Substitutions in a nanobody against a MADF domain protein

The target is a MADF domain-containing protein from Rhipicephalinae, possibly a single domain of it.

Target sequence: MDVEAFLEEVRLYPFLYDKTLPNYKDKEEKMNRWDLIGVLFGLTGMQAMLKFKNVRDRWMKIVSGVESSTRSGAPGNAGKIKWPLFAIIDNILRRTPHYAEK

Starting nanobody, numbered sequentially along the chain: QVQLVESGGGLVQVGGSLRLSCVVSGSDIGGALLGWYRQAPGKRREMVADIYSPSLIGYAGSVKGRFTISRDNAKKTSYLQMNNVKPEDTGVYYCRLNGDRDYWGQGTQVTVSS

Co-folded model of the target and the binder:
């Protein structure tokens, strides 16, 4: 599947990942949205939600310094993140206050 | 060539009703997600409603209970019934067909006046 297109679709629905939005805690509404996204990519709603969780979890490891040594040891352009999805997921999550950890 | 043509926009009084239509040409719609989005001046485009099937429909919280999306696959048409409209419903409404590819209409203006 085209994971870039998947992430661009998830970006349209910030309540799936932004704790500050009113519907973030509405489990039924979130699962319905994951189902709707899932049909576009041949996934169940659960599979779509888990796909996003996996991408987010890797992003969290990179921004915390756990996964990428180039970030911690190579300043400037030499420290560029090599993961192709990073720019997309970073753009989505950087602007979500609660994924920057407490 | 796939084209999406919206119609039904215009001026409507607060509390009134309006029905938008989106006719798709150049593609079958049976397997695609049909949607309506809107954009007010100075705001980002937001989802209003989308429909995959009679049992898989989504609404923005701000329109739930007031707006109804439906589709007629034989006529290749998506409908948005807007009831009890409010000033915040003012904006340009865009039809979306999301299937093999993602297509957008040109938009139709809805203006809610008091």
């Amino acid at each position: 599947m085209d994971v870039e297109a998947f992430l661009e679709e998830v970006r349209l629905y910030p309540f799936l990942y932004d704790k500050t939005l009113p519907n973030y805690k509405d489990k039924e509404e979130k699962m319905n949205r994951w189902d709707l996204i899932g049909v576009l990519f041949g996934l169940t709603g659960m599979q779509a939600m888990l796909k996003f969780k996996n991408v987010r979890d890797r992003w969290m490891k990179i921004v915390s310094g756990v996964e990428s040594s180039t970030r911690s040891g190579a300043p400037g352009n030499a420290g560029k993140i090599k993961w192709p999805l990073f720019a997309i997921i970073d753009n989505i999550l950087r602007r979500t206050p609660h994924y920057a950890e407490k | 060539q796939v084209q999406l043509v919206e119609s039904g926009g215009g001026l409507v009084q607060v509390g009134g009703s309006l029905r938008l239509s989106c006719v798709v040409s150049g593609s079958d719609i049976g397997g695609a997600l049909l949607g309506w989005y809107r954009q007010a001046p100075g705001k980002r485009r937001e989802m209003v409603a989308d429909i995959y099937s009679p049992s898989l429909i989504g609404y923005a919280g701000s329109v739930k209970g007031r707006f109804t999306i439906s589709r007629d696959n034989a006529k290749k048409t998506s409908y948005l019934q807007m009831n009890n409209v409010k000033p915040e419903d003012t904006g340009v409404y865009y039809c979306r067909l999301n299937g093999d590819r993602d297509y957008w209409g040109q938009g139709t203006q809805v203006t809610v006046s008091s």

All structures and binding effects described here are computed, and would need experiments to confirm them.

The first trial changes the binder's glycine 58, in CDR2, to histidine. The glycine only grazes the target's Asn32, Arg33 and Leu36. The substitution is predicted to be very harmful, and the starting design remains the incumbent. The variant has no reliable pose, so contacts cannot show why the ring is poorly accommodated in this sequence.

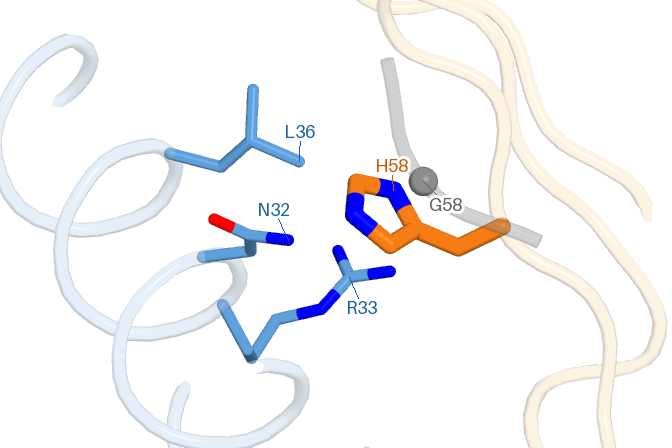
Glycine 58 to histidine, with the old side chain in gray, the new one in orange and the target's Asn32, Arg33 and Leu36 in blue. These views use one predicted model apiece and draw its polar contacts as dashes; a bond that most other predictions lack is treated as absent in the text.

The second trial combines tyrosine 52 to valine with glycine 58 to alanine, both in CDR2. Tyr52 rests on the target's Val39, while Gly58 makes its glancing contacts. Predicted affinity is lower. Val52 lies against the target's Leu36 and Val39, Ala58 adds no real contact, and the binder's Asp50 gains a hydrogen bond to the target's Tyr13. Losing the aromatic ring may be costly, but the two effects cannot be separated.

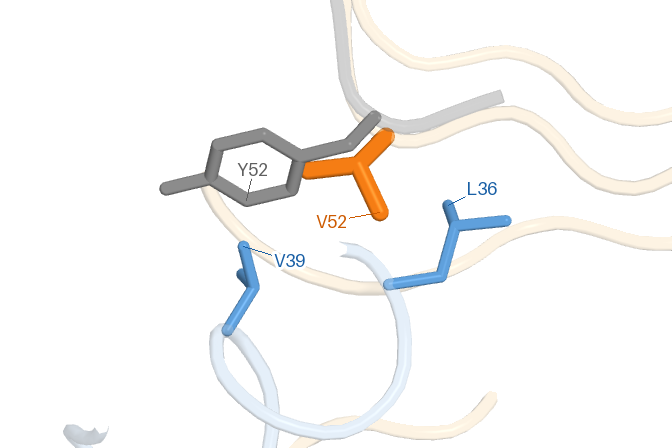
Tyrosine 52 to valine, beside the target's Leu36 and Val39.

Next, the binder's leucine 56 becomes valine. This CDR2 leucine lies against Asp35 and Leu36 on a target helix. The modelled interaction gets much weaker, and no dependable pose emerges. Valine is shorter and branches nearer the backbone, so it probably cannot fill the same space.

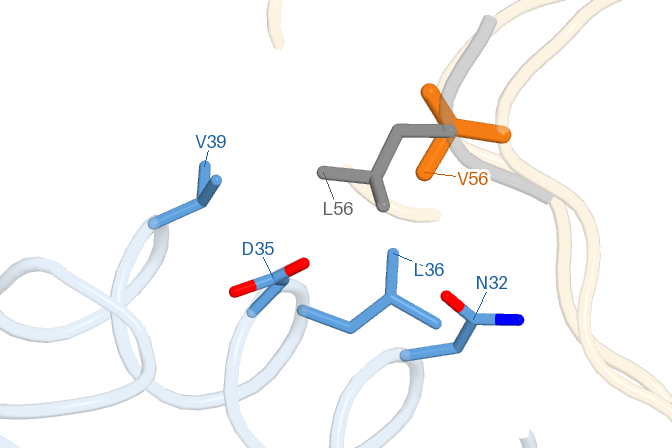
Leucine 56 to valine, with the target's Asn32, Asp35, Leu36 and Val39.

In CDR3, the fourth trial changes asparagine 98, which contacts the target's Leu40, to alanine. This is predicted to stabilize the complex, and the variant becomes the incumbent. Ala98 keeps the contact with Leu40. A methyl group plausibly suits that hydrocarbon surface better than an amide, which must shed water to sit there.

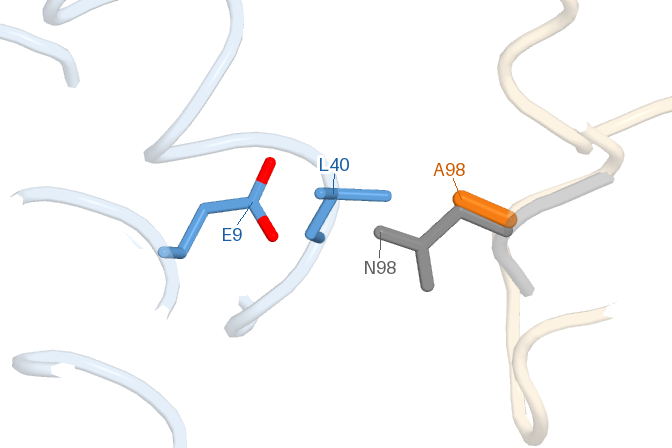
Asparagine 98 to alanine, near the target's Glu9 and Leu40.

Glycine 58 to histidine is then tried with Ala98 in place, again replacing light contacts with the target's Asn32, Arg33 and Leu36. By the model, this variant is far less likely to bind than the incumbent. Its pose is uncertain, and the change in CDR3 evidently does not help CDR2 accept the histidine.

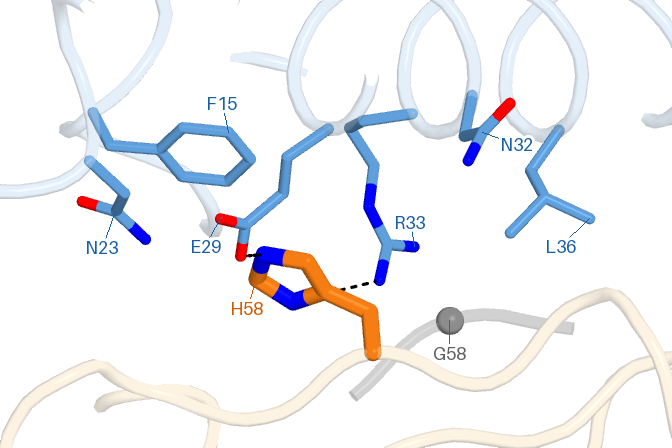
Glycine 58 to histidine, among the target's Phe15, Asn23, Glu29, Asn32, Arg33 and Leu36.

The sixth trial changes the same lightly touching glycine 58 to threonine. Predicted affinity is much lower, and the model cannot place the binder with confidence. Glycine allows backbone shapes that a branched residue resists, which may matter with the neighboring residues as they stand.

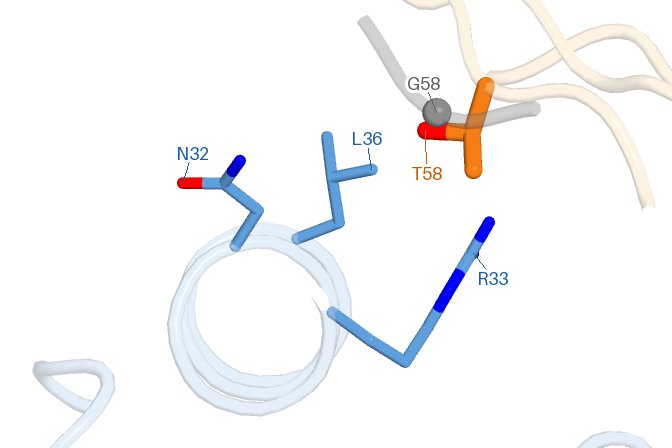
Glycine 58 to threonine, facing the target's Asn32, Arg33 and Leu36.

The seventh trial changes leucine 56 to isoleucine, rearranging the side chain that meets the target's Asp35 and Leu36. It is predicted to destabilize the complex severely, leaving no reliable pose. The two residues are equal in size and similarly hydrophobic, so the position of the branch seems to matter.

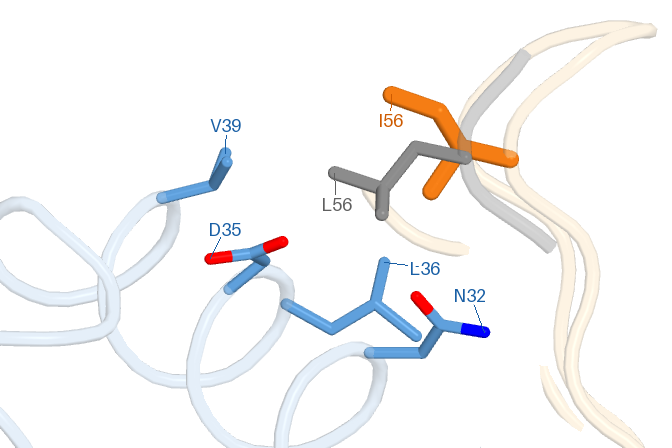
Leucine 56 to isoleucine, with the target's Asn32, Asp35, Leu36 and Val39.

One position along CDR2, isoleucine 57 becomes glycine. The isoleucine forms a backbone hydrogen bond to the target's Asn32. The modelled interaction gets far weaker. Gly57 merely brushes the target's Leu36, the hydrogen bond disappears, and the binder's Leu56 loses its packing against the target's Asp35. Glycine still has the backbone atoms for that bond, so the side chain probably helps hold them in position.

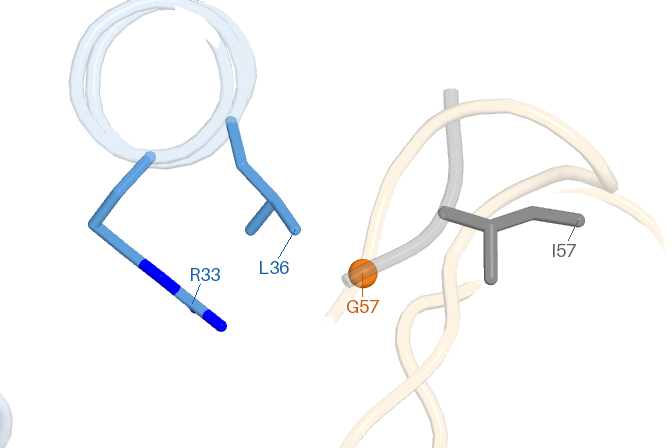
Isoleucine 57 to glycine, near the target's Arg33 and Leu36.

The ninth trial pairs isoleucine 57 to leucine with tyrosine 59 to proline. Ile57 supplies the backbone bond to the target's Asn32, and Tyr59, also in CDR2, just reaches the target's Glu29. The pair is predicted to be harmful. The binder adopts a different pose, in which neither new residue keeps a steady target contact. Proline restricts the backbone and might reshape this stretch, although the leucine could also be responsible.

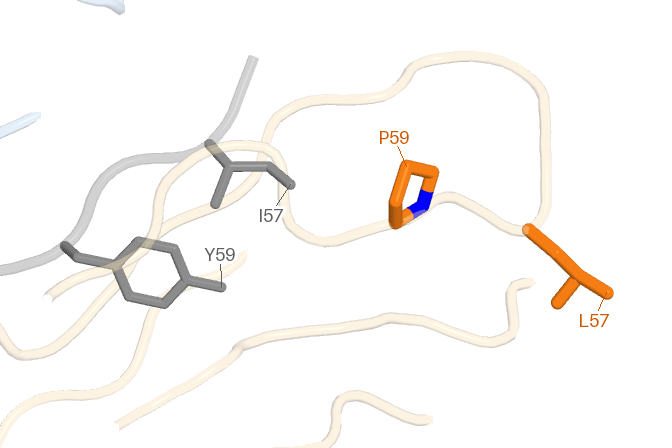
Isoleucine 57 to leucine and tyrosine 59 to proline, with the old binder laid onto the new pose and no target residue close enough to draw.

Tyrosine 52 to phenylalanine is next tested together with glycine 99 to aspartate, in CDR3. The tyrosine sits on the target's Val39, and the glycine skims the target's Leu40. The model finds this variant less likely to bind. Both contacts persist and do not explain the result. The missing hydroxyl or the new charge near a hydrophobic residue could each contribute.

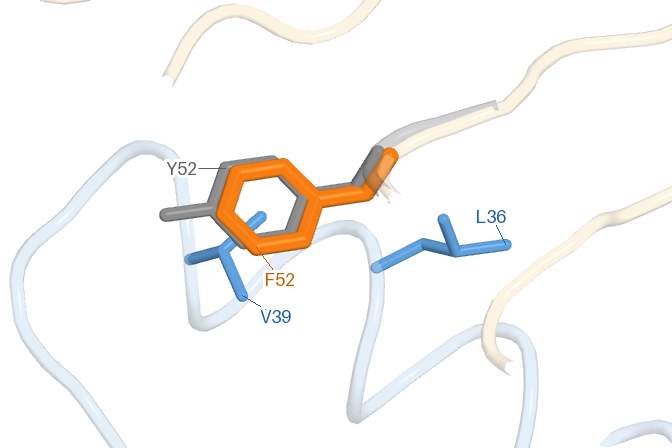
Tyrosine 52 to phenylalanine, beside the target's Leu36 and Val39.

The eleventh trial changes leucine 56 to arginine, where the leucine nestles against the target's Asp35 and Leu36. Predicted affinity is far lower. Arg56 makes only faint contact with Asp35, Leu36 and Val39, and forms no salt bridge with the aspartate. The binder's Asp50 gains a hydrogen bond to the target's Tyr13, but this apparently cannot make up for the lost close packing.

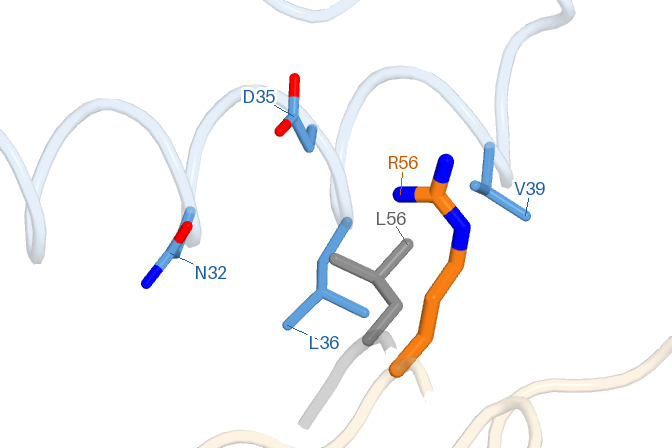
Leucine 56 to arginine, with the target's Asn32, Asp35, Leu36 and Val39.

The twelfth trial joins isoleucine 57 to tryptophan with glycine 58 to histidine. Ile57 bonds through its backbone to the target's Asn32, and Gly58 lightly touches Asn32, Arg33 and Leu36. The modelled interaction gets stronger, and the new incumbent carries Trp57, His58 and Ala98. Trp57 preserves the backbone bond, while His58 packs against the target's Phe15, Glu29 and Arg33 and hydrogen bonds to the latter two. A ring that can both donate and accept hydrogen bonds suits this mixed aromatic and charged patch. Since histidine without the tryptophan is predicted to be very harmful in the same background, Trp57 seems to enable it, perhaps by adjusting the local backbone.

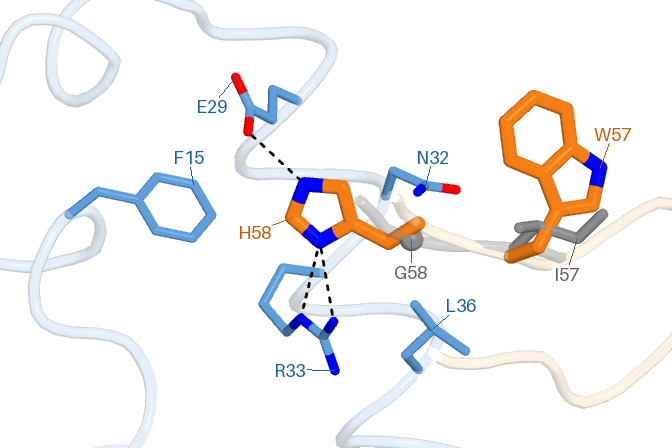
Glycine 58 to histidine and isoleucine 57 to tryptophan, with the target's Phe15, Glu29, Asn32, Arg33 and Leu36.

Two reversions follow, histidine 58 to glycine and alanine 98 to asparagine. His58 engages the target's Phe15, Glu29 and Arg33, and Ala98 touches its Leu40. Together they are predicted to destabilize the complex. Gly58 returns to glancing contacts, and Asn98 still meets Leu40. The binder's Lys64 gains a salt bridge to the target's Glu29, and its Asp102 is no longer close to the like-charged Glu9 of the target. These gains apparently fall short of what the two reversions give up, though neither share is isolated.

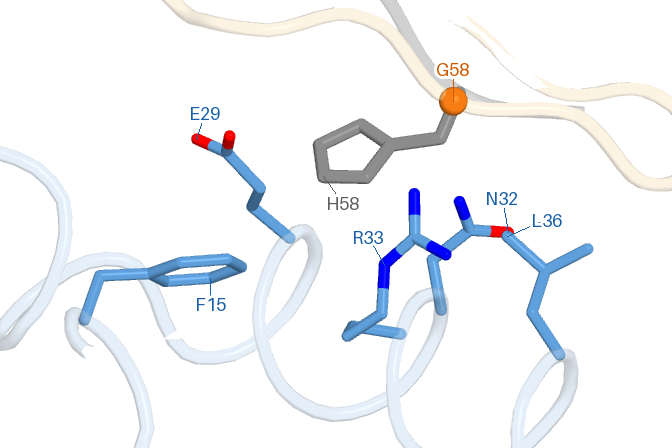
Histidine 58 to glycine, with the target's Phe15, Glu29, Asn32, Arg33 and Leu36.

The fourteenth trial changes leucine 56, still set against the target's Asp35 and Leu36, to phenylalanine. The substitution is predicted to be strongly harmful and yields no trustworthy pose. A broad, flat ring probably fits poorly here despite being hydrophobic.

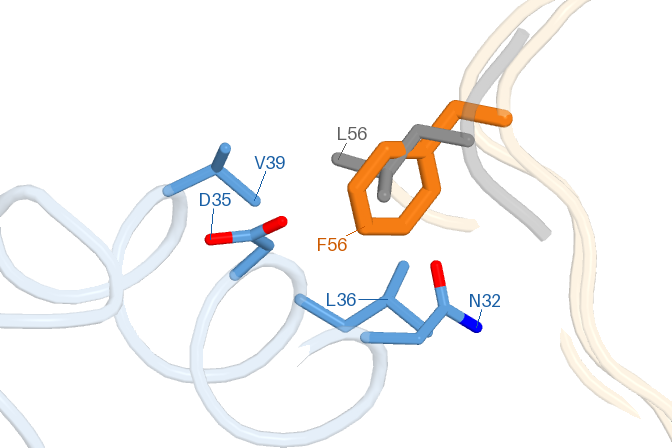
Leucine 56 to phenylalanine, with the variant laid onto the earlier design's pose near the target's Asn32, Asp35, Leu36 and Val39.

The fifteenth trial combines leucine 33 to valine, in CDR1, with leucine 56 to isoleucine. Leu33 leans on the target's Leu40, and Leu56 on its Asp35 and Leu36. Binding becomes much less likely, by the model, and the pose is unresolved. Isoleucine 56 alone had a similar effect earlier, so little can be inferred about Val33.

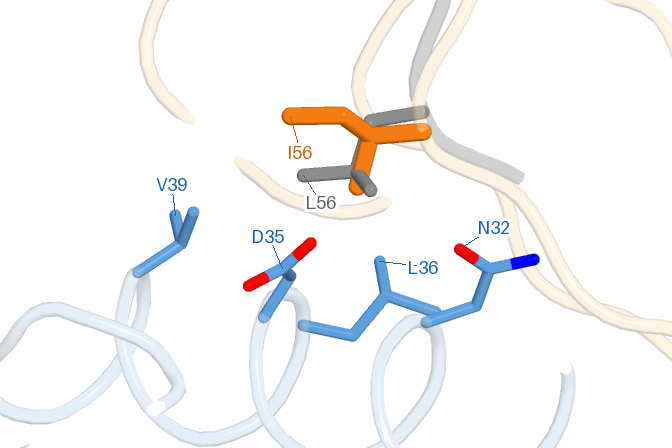
Leucine 56 to isoleucine, with the target's Asn32, Asp35, Leu36 and Val39.

Tyrosine 52 to phenylalanine is now tried alone, removing the hydroxyl from the ring that covers the target's Val39. Predicted affinity is much lower. Phe52 still packs against Val39, so the contacts leave this unexplained. The hydroxyl may support the shape of CDR2 or its contact with water.

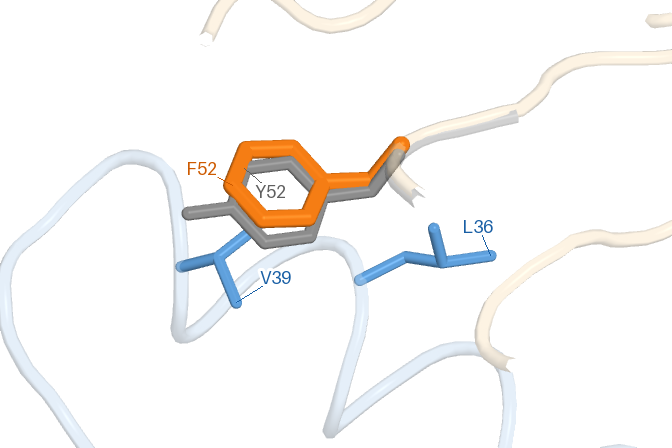
Tyrosine 52 to phenylalanine, beside the target's Leu36 and Val39.

The seventeenth trial pairs leucine 56 to tyrosine with arginine 96 to lysine, in CDR3. Leu56 contacts the target's Asp35 and Leu36, and Arg96 forms a salt bridge with its Glu9. The modelled interaction gets far weaker, with no reliable pose. Tyrosine may fit as badly as phenylalanine does at position 56, and lysine keeps the charge but alters its reach. Either could be responsible.

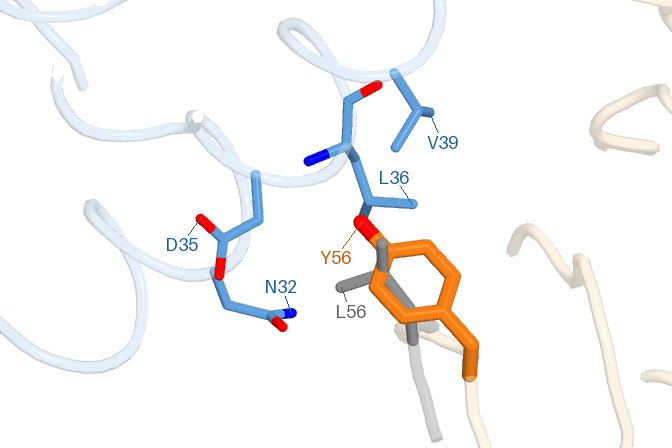
Leucine 56 to tyrosine, with the variant laid onto the earlier design's pose near the target's Asn32, Asp35, Leu36 and Val39.

The best design is therefore that of the twelfth trial, with Trp57, His58 and Ala98. Its predicted affinity is far higher than that of the starting nanobody, and its interface is modelled with confidence.

Final sequence: QVQLVESGGGLVQVGGSLRLSCVVSGSDIGGALLGWYRQAPGKRREMVADIYSPSLWHYAGSVKGRFTISRDNAKKTSYLQMNNVKPEDTGVYYCRLAGDRDYWGQGTQVTVSS

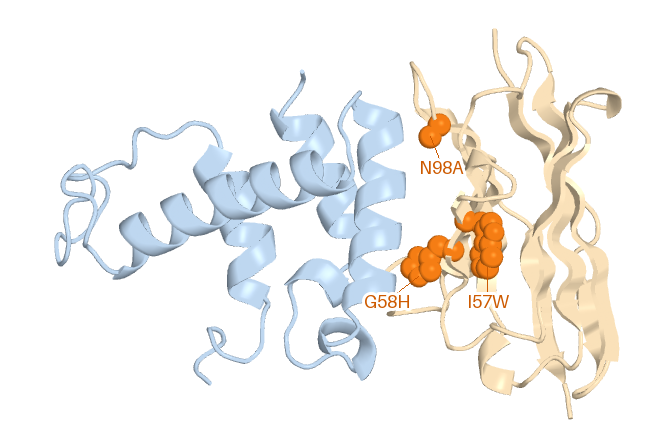
The whole final complex, with the target in pale blue, the binder in pale orange and the side chains that differ from the start as orange spheres.

Against this target, the predictions favor a closely fitted CDR2. They call for leucine at binder position 56 against the target's Asp35 and Leu36, and tyrosine at 52 over its Val39. They favor tryptophan 57 and histidine 58 as a pair, keeping the backbone bond to the target's Asn32 while engaging its Phe15, Glu29 and Arg33. At the target's Leu40, a small nonpolar residue at binder position 98 is preferred, alongside the retained Leu33.

The modelled interface also keeps salt bridges from the binder's Asp50 to the target's Arg33 and from its Arg96 to the target's Glu9, and the framework residues Tyr37 and Met47 meet the target's Tyr13, though none of these is tested alone. Like charges remain close at the binder's Arg44 and Asp102, near the target's Arg95 and Glu9 respectively. The predictions argue against any of the tested replacements for Leu56, against removing the hydroxyl of Tyr52, against glycine at 57, and against histidine or threonine at 58 while isoleucine remains beside it.